# Editing an antibody Fv against a PqqD family protein

The target is a PqqD family protein from the Terrabacteria group: MKIKEGFVLREIAGKAVVIAVGEASKTFHGMINLNSAGKDIWQGVADGLNEDEIAKRLTEIYEVDLETAKEDTHRLVQKMYEAGVVEG

The starting Fv, numbered sequentially along each chain (H: heavy, L: light; target residues take no prefix): VH: EVQLVESGGGVVQPGGSLRLSCVASGFTVRDYTMNWVRQAPGKGLEWVAFVKNNGSEKYYAESVRGRFTISRDDSKNTVFLQMDSLRPEDTAIYYCAKGMKNGDSENRGALMYHWGQGTLVTVSS VL: QSALTQPASVSGSPGQSITISCTGTSSDVGDFDDISWYRQHPGEAPKAIIFDEFLRPSGISNRFSGSKFGNTASLTISGLQAEDEADYYCAAEGSNGQVLFGGGTKVTVL

Predicted starting complex, target first:
Amino acid sequence: MKIKEGFVLREIAGKAVVIAVGEASKTFHGMINLNSAGKDIWQGVADGLNEDEIAKRLTEIYEVDLETAKEDTHRLVQKMYEAGVVEG
Amino acid sequence: EVQLVESGGGVVQPGGSLRLSCVASGFTVRDYTMNWVRQAPGKGLEWVAFVKNNGSEKYYAESVRGRFTISRDDSKNTVFLQMDSLRPEDTAIYYCAKGMKNGDSENRGALMYHWGQGTLVTVSS
Amino acid sequence: QSALTQPASVSGSPGQSITISCTGTSSDVGDFDDISWYRQHPGEAPKAIIFDEFLRPSGISNRFSGSKFGNTASLTISGLQAEDEADYYCAAEGSNGQVLFGGGTKVTVL
Repeated sequence: MKIKEGFVLREIAGKAVVIAVGEASKTFHGMINLNSAGKDIWQGVADGLNEDEIAKRLTEIYEVDLETAKEDTHRLVQKMYEAGVVEG
Repeated sequence: EVQLVESGGGVVQPGGSLRLSCVASGFTVRDYTMNWVRQAPGKGLEWVAFVKNNGSEKYYAESVRGRFTISRDDSKNTVFLQMDSLRPEDTAIYYCAKGMKNGDSENRGALMYHWGQGTLVTVSS
Repeated sequence: QSALTQPASVSGSPGQSITISCTGTSSDVGDFDDISWYRQHPGEAPKAIIFDEFLRPSGISNRFSGSKFGNTASLTISGLQAEDEADYYCAAEGSNGQVLFGGGTKVTVL
């Protein structure tokens, strides 16, 4: 899985947001706000990690068990697919 | 196992001073944001201060600003709270709490994974 | 007055689900993005229960879940048990980088 072309993460007023740029901006006009965990998961996808690798990274940032991290990663990645910002 | 042990609480007169210590084990204090949180008798939680893992960024509740100083000694794996000009409203159990292991740009003081059992400070004449 | 508003109490019977709200309406509240929840049994130190919607610390039951809509976060306890009787606090980052706690919610198991 990977970030769909034309979507980027930006920091705006101290807040992590996903916006469309280029051709994607012609069909997607909103912003997707990410909390800290959402930002970390987004970066994992952008780095080419799969969900299991992202979950392991979350257990290194947050003091959560791997099962919880896998559940959280999967839910957010599914939301990213549904929003049309992740593909593959 | 992560443990946080607070000490240095006691009875002090208004205007007095106390220094609280929080000795940590099971992790390296310098790698984390470290917090002090207090709870007055019969009341809720009130955040007091934290120091970021970079060691130099320190934040204080307005109620204690200018009177309390958070610090740490990384060689002793210990966090301190120096409390000066104490007032009766400072009477509380003071907890030490371990925060996040973060990069430079993030403020994660509100994520407090582990807490000590607290030390009681009583400010009374 | 706390910058984060919680109900003073919530009660339920064993096996039921209950929800505790935390609303950030003060200008002192920051982005309301990273909400944490703590449980405190009488005479004990607080214990972290969940961060955000799902980031449960190790050892915390999956009966605890979080949600957020707008400036209101919620902690849900499903399958209510006697050990869930405690005080619960939400926390969030304030607009000046400080930490804010809610006033606390007493959960009673009937």

Every structure and outcome here is a computed prediction, with nothing measured in a lab.

## H:G99R and L:R56F

What is your best estimate: do H:G99R and L:R56F strengthen, weaken or preserve binding? They weaken it, by this prediction. CDR-H3 trades a flexible glycine for a long cation, while CDR-L2 trades a cation for an aromatic ring. Neither the starting design nor this candidate docks convincingly, so contacts cannot explain the loss. The starting design remains the parent sequence.

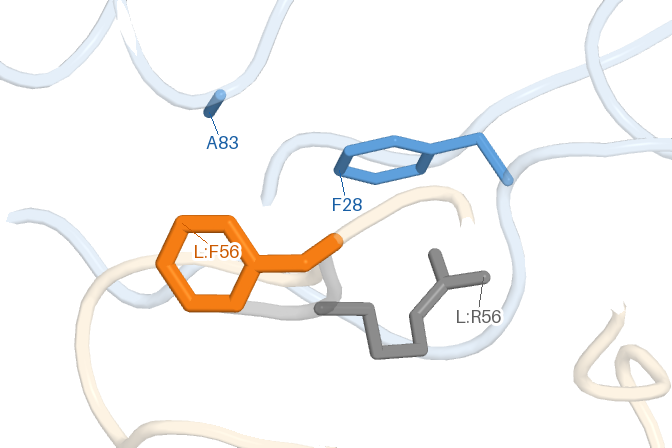
L:R56F near target F28 and A83, with the earlier binder overlaid on the new pose; close-ups show old side chains gray, new ones orange and target residues blue. Each close-up shows one of several predicted models, with close polar atoms joined by dashes; only those that persist from model to model count as bonds in the text.

## L:F54Y

Is L:F54Y harmful or helpful? Neither, the prediction suggests. The edit adds a hydroxyl to a CDR-L2 ring and keeps its aromatic character. Placement on the target is uncertain with either ring, and the parent sequence keeps phenylalanine.

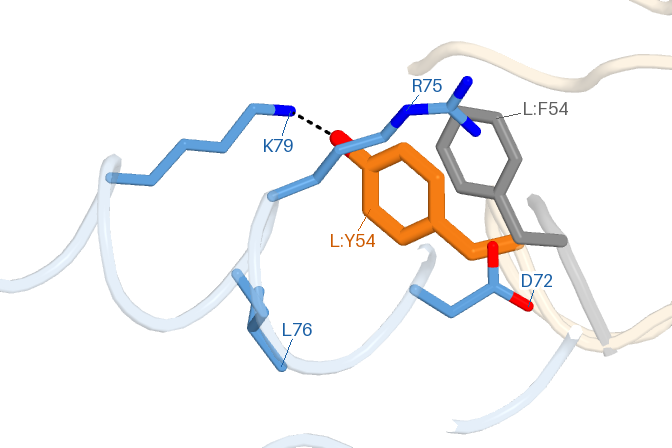
L:F54Y with target D72, R75, L76 and K79.

## H:L111F and L:L55E

Would H:L111F with L:L55E disrupt binding? Yes, predicted binding suffers. One leucine, in CDR-H3, becomes a bulkier aromatic, and another, in CDR-L2, becomes an acid. Without a reliable pose before or after, neither edit can be singled out, and both are dropped.

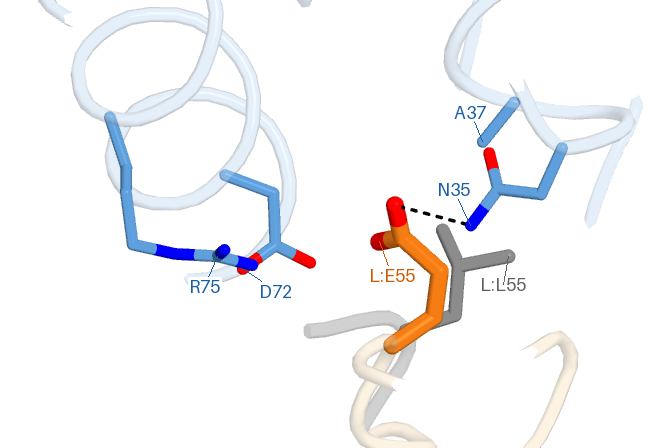
L:L55E with target N35, A37, D72 and R75, the earlier binder overlaid on the new pose.

## H:Y113F and L:L55I

Is a candidate with H:Y113F and L:L55I likely to gain or lose affinity? It is predicted to lose affinity. Both edits are conservative, removing a hydroxyl in CDR-H3 and moving a branch point toward the backbone in CDR-L2. The binding geometry is still unresolved, which leaves the cause open. Neither is kept.

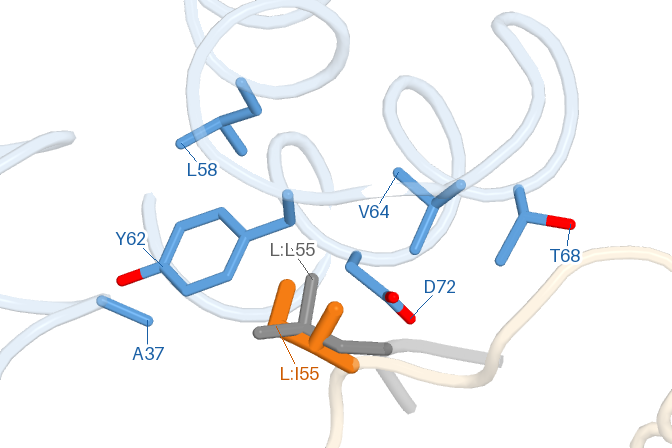
L:L55I among target A37, L58, Y62, V64, T68 and D72.

## H:K101R and H:Y113L

Suppose someone swaps in H:K101R and H:Y113L. Would that be an upgrade for binding? Yes, a large predicted upgrade. With these two CDR-H3 edits, the Fv takes up a well-defined pose. H:R101 grazes target I61 and E63, and H:L113 rests against E63 in a target loop.

Leucine may fit beside that loop more easily than an aromatic ring, but the edits arrive together and share the credit. Both enter the parent sequence.

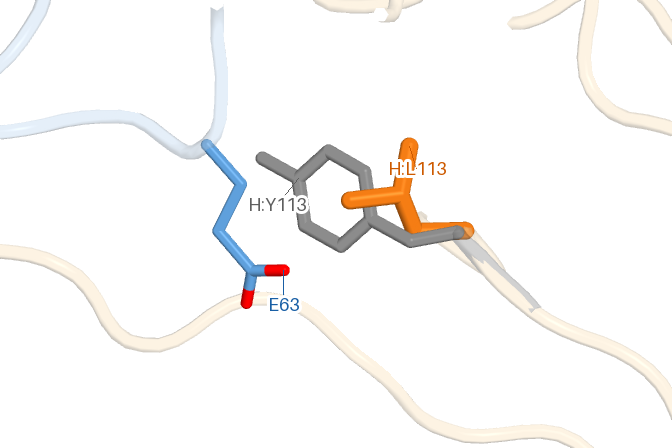
H:Y113L beside target E63, the earlier binder overlaid on the new pose.

## H:N102R and H:G103V

Would you estimate that H:N102R and H:G103V strengthen, weaken or preserve binding? They strengthen it, as modelled. In CDR-H3, H:N102 has no lasting target contact, whereas H:R102 forms a salt bridge with D40 on a target helix and a hydrogen bond to Y62. H:V103 brushes E60 as well as I61, which the glycine already skims.

Elsewhere, H:R108 and L:D34 lose hydrogen bonds to S36, and L:D31 stops leaning on K15. Arginine's reach and charge plausibly outweigh those losses, though valine may contribute too. Both edits carry forward.

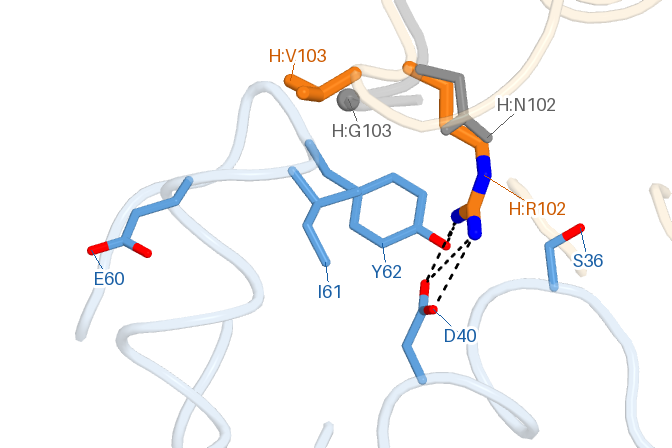
H:N102R and H:G103V with target S36, D40, E60, I61 and Y62.

## L:E53A and L:R56V

Are L:E53A and L:R56V harmful or helpful together? Very harmful, according to the prediction. In the parent sequence's CDR-L2, L:E53 only just reaches N35. L:R56 does much more: it lies against T68 and D72, forms salt bridges with E71 and D72, and makes a backbone hydrogen bond to D72, despite the like charge of R75 nearby.

The candidate has no dependable pose. A short, neutral valine cannot pair with the acids on that helix, which is a likely cause, although the alanine's effect is not separated. Both edits are discarded.

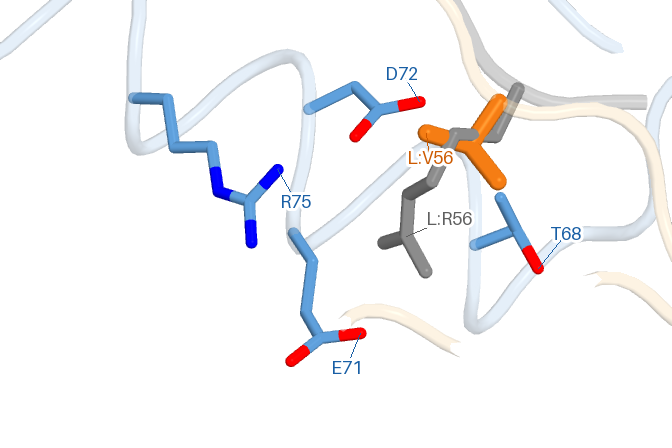
L:R56V with target T68, E71, D72 and R75, the candidate overlaid on the earlier pose.

## H:R102T and L:D33N

Would H:R102T with L:D33N disrupt binding? Yes, severely, in the model. Threonine lacks the length and charge with which H:R102 engages D40 and Y62. In CDR-L1, L:D33 sits against N35 and makes a backbone hydrogen bond to it; asparagine has a similar shape but no charge. The candidate no longer docks clearly, and either edit could be responsible. The parent sequence stands.

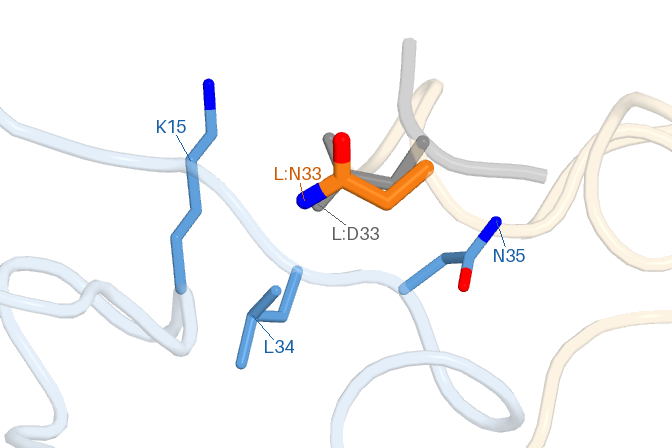
L:D33N with target K15, L34 and N35.

## L:D33G

Is the L:D33G candidate likely to gain or lose affinity? A loss is expected. Glycine keeps the backbone hydrogen bond to N35 but gives up the packing against it. New hydrogen bonds appear from L:D34 to S36 and from L:D52 to Y62, yet they do not make up the difference. The missing side chain or a more flexible loop may be the cost, and aspartate stays.

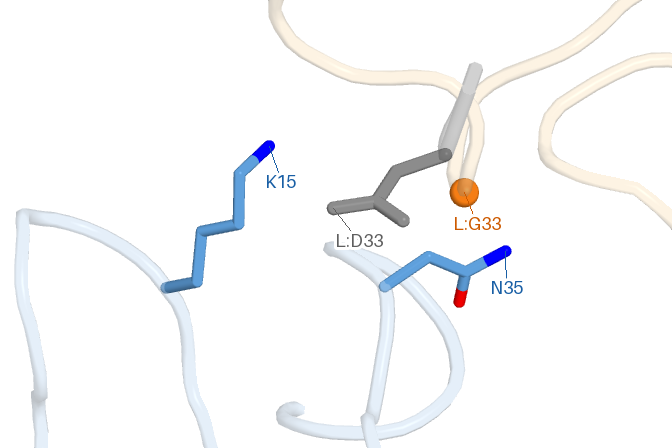
L:D33G beside target K15 and N35.

## H:R102Y

Suppose H:R102Y goes in alone. Is that an upgrade? No, it is a steep downgrade in predicted binding. Tyrosine is large and can form hydrogen bonds, but it cannot replace the salt bridge to D40, and the pose becomes uncertain. This single edit shows that the modelled interface depends on H:R102, probably for a positive charge at the end of a long, flexible chain. Arginine is retained.

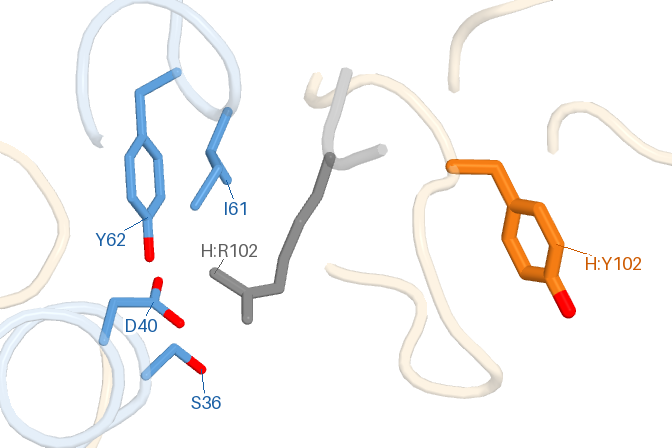
H:R102Y with target S36, D40, I61 and Y62, the candidate overlaid on the earlier pose.

## H:R102W and L:D33N

What is your estimate for H:R102W with L:D33N: stronger, weaker or preserved binding? Much weaker, by this prediction. Tryptophan puts a broad, neutral ring where arginine meets D40 and Y62, while asparagine removes the charge beside N35. No trustworthy pose remains.

The share due to L:D33N is unknown, but threonine, tyrosine and tryptophan at H:102 all fit the inference that D40 needs a cationic partner. Neither edit is adopted.

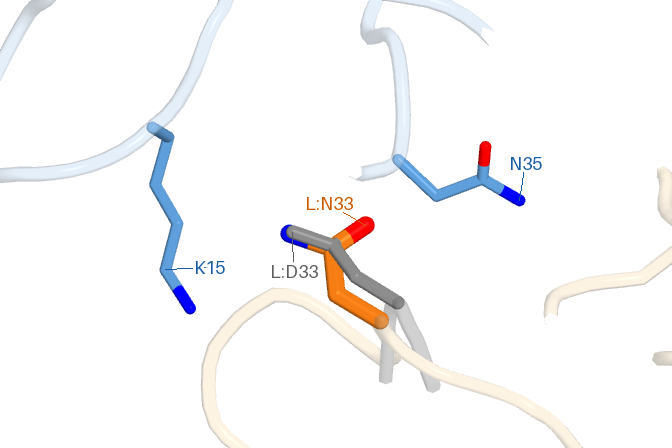
L:D33N with target K15 and N35.

## L:R56Q

Is L:R56Q harmful or helpful? Strongly harmful, as computed. Glutamine is polar and fairly long, but it cannot form arginine's salt bridges with E71 and D72, and the Fv loses its defined placement. With no second edit involved, this suggests that polarity alone is not enough at this acidic patch. The parent sequence keeps L:R56.

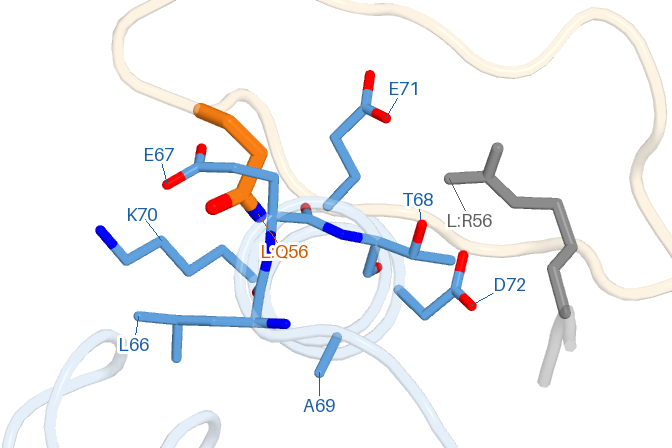
L:R56Q along target L66 through D72, the candidate overlaid on the earlier pose.

## L:D33T and L:E53S

Would L:D33T with L:E53S disrupt binding? Yes, predicted binding falls sharply. Locally, little changes: L:T33 keeps the packing and backbone hydrogen bond with N35, and L:S53 skims N35 as the glutamate does.

Elsewhere, L:F54 loses its packing against A37 and I41, while L:D31 settles against K15 and hydrogen bonds form from L:D34 to S36 and L:D52 to Y62. The lost hydrophobic contact may matter more than these gains, and removing two negative charges could also contribute. Both edits are left behind.

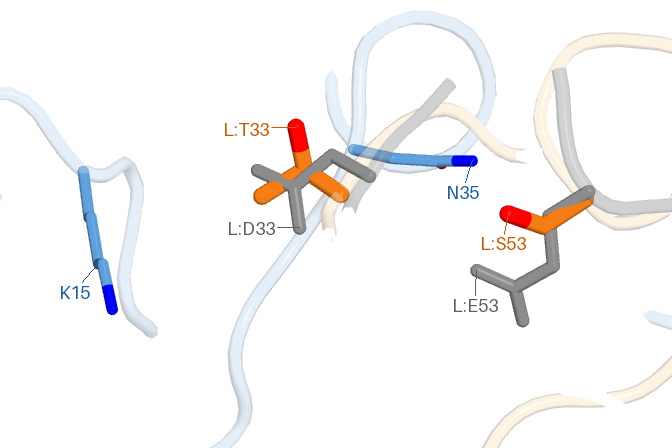
L:D33T and L:E53S with target K15 and N35.

## L:F32L

Is the L:F32L candidate likely to gain or lose affinity? It is predicted to gain. Neither phenylalanine nor leucine at this CDR-L1 position touches the target consistently, so contacts do not explain the result. The smaller side chain might help the loop settle around its neighbour L:D33, but that is conjecture. L:F32L joins the parent sequence.

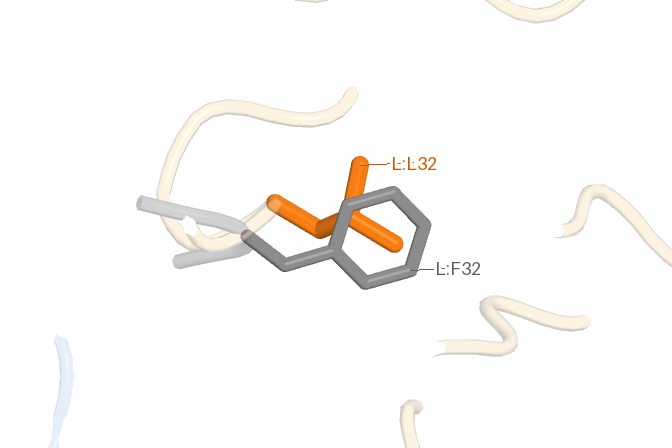
L:F32L, with no target residue near enough to draw.

## H:S105K

Suppose someone swaps in H:S105K. Would binding get an upgrade? No, the prediction is more of a wash. This CDR-H3 serine has no persistent target contact, and lysine brings a positive charge near target K39 without gaining a salt bridge. Any repulsion appears tolerated, perhaps because both lysines are flexible. Serine stays.

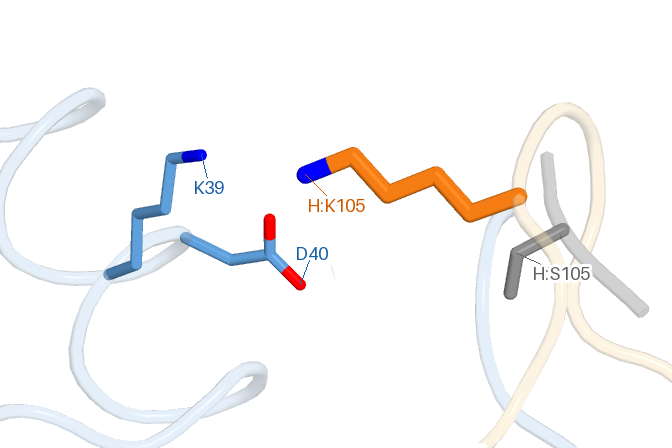
H:S105K near target K39 and D40.

## H:R108I

By your best estimate, does H:R108I strengthen, weaken or preserve binding? It strengthens it, by this prediction. In the parent sequence, this CDR-H3 arginine has no stable partner on the target, whereas isoleucine nestles against Y62. A branched hydrocarbon suits an aromatic ring, so exchanging an idle charge for nonpolar contact plausibly explains the gain. The edit is kept.

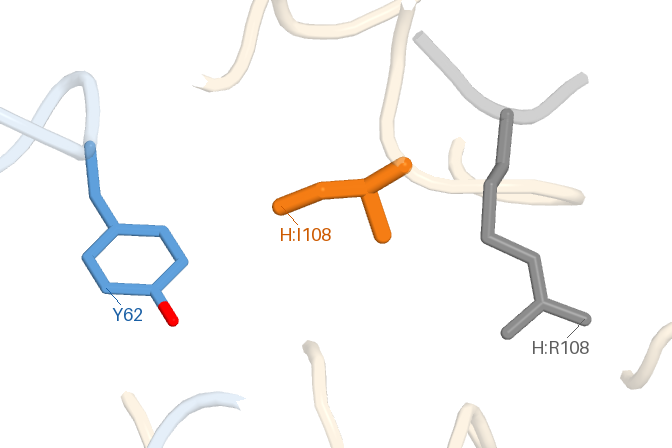
H:R108I beside target Y62.

## H:K101R, H:N102R, H:G103V, H:R108I, H:Y113L and L:F32L together

The best design overall carries these six edits, has a confidently modelled interface and is predicted to bind far better than the start: VH: EVQLVESGGGVVQPGGSLRLSCVASGFTVRDYTMNWVRQAPGKGLEWVAFVKNNGSEKYYAESVRGRFTISRDDSKNTVFLQMDSLRPEDTAIYYCAKGMRRVDSENIGALMLHWGQGTLVTVSS VL: QSALTQPASVSGSPGQSITISCTGTSSDVGDLDDISWYRQHPGEAPKAIIFDEFLRPSGISNRFSGSKFGNTASLTISGLQAEDEADYYCAAEGSNGQVLFGGGTKVTVL

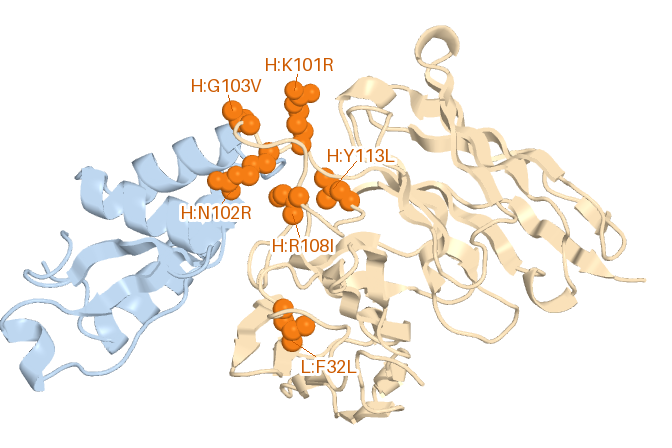
The whole final complex, with the target pale blue, the binder pale orange and side chains that differ from the start as orange spheres.

What does this target want from a binder? Most clearly, the predictions favor arginine at two acidic sites: H:R102 against D40, where it also reaches I61 and Y62, and L:R56 against E71 and D72.

They also favor nonpolar side chains around the stretch from I61 to V64. H:V103 meets I61, H:I108 and H:M100 meet Y62, H:L113 lies against E63, and framework L:F51 covers Y62 and V64, while H:K98 pairs with the charge of E63. In CDR-L2, the ring of L:F54 contacts A37, G38, I41 and L76, and L:L55 sits among A37, Y62 and D72.

Polar contacts complete the modelled site. Aspartate is preferred at L:33, where it holds N35 and, in the final design, joins L:D31 in salt bridges to K15. Leucine is preferred to phenylalanine between them, apparently indirectly. L:S58 and L:N62 hydrogen-bond to D65 and E71 respectively, though no candidate tests them.

The predictions disfavor neutral replacements for H:R102 or L:R56, whether polar or aromatic, and stripping the side chain from L:D33. They also caution against accepting extra hydrogen bonds at the expense of existing packing.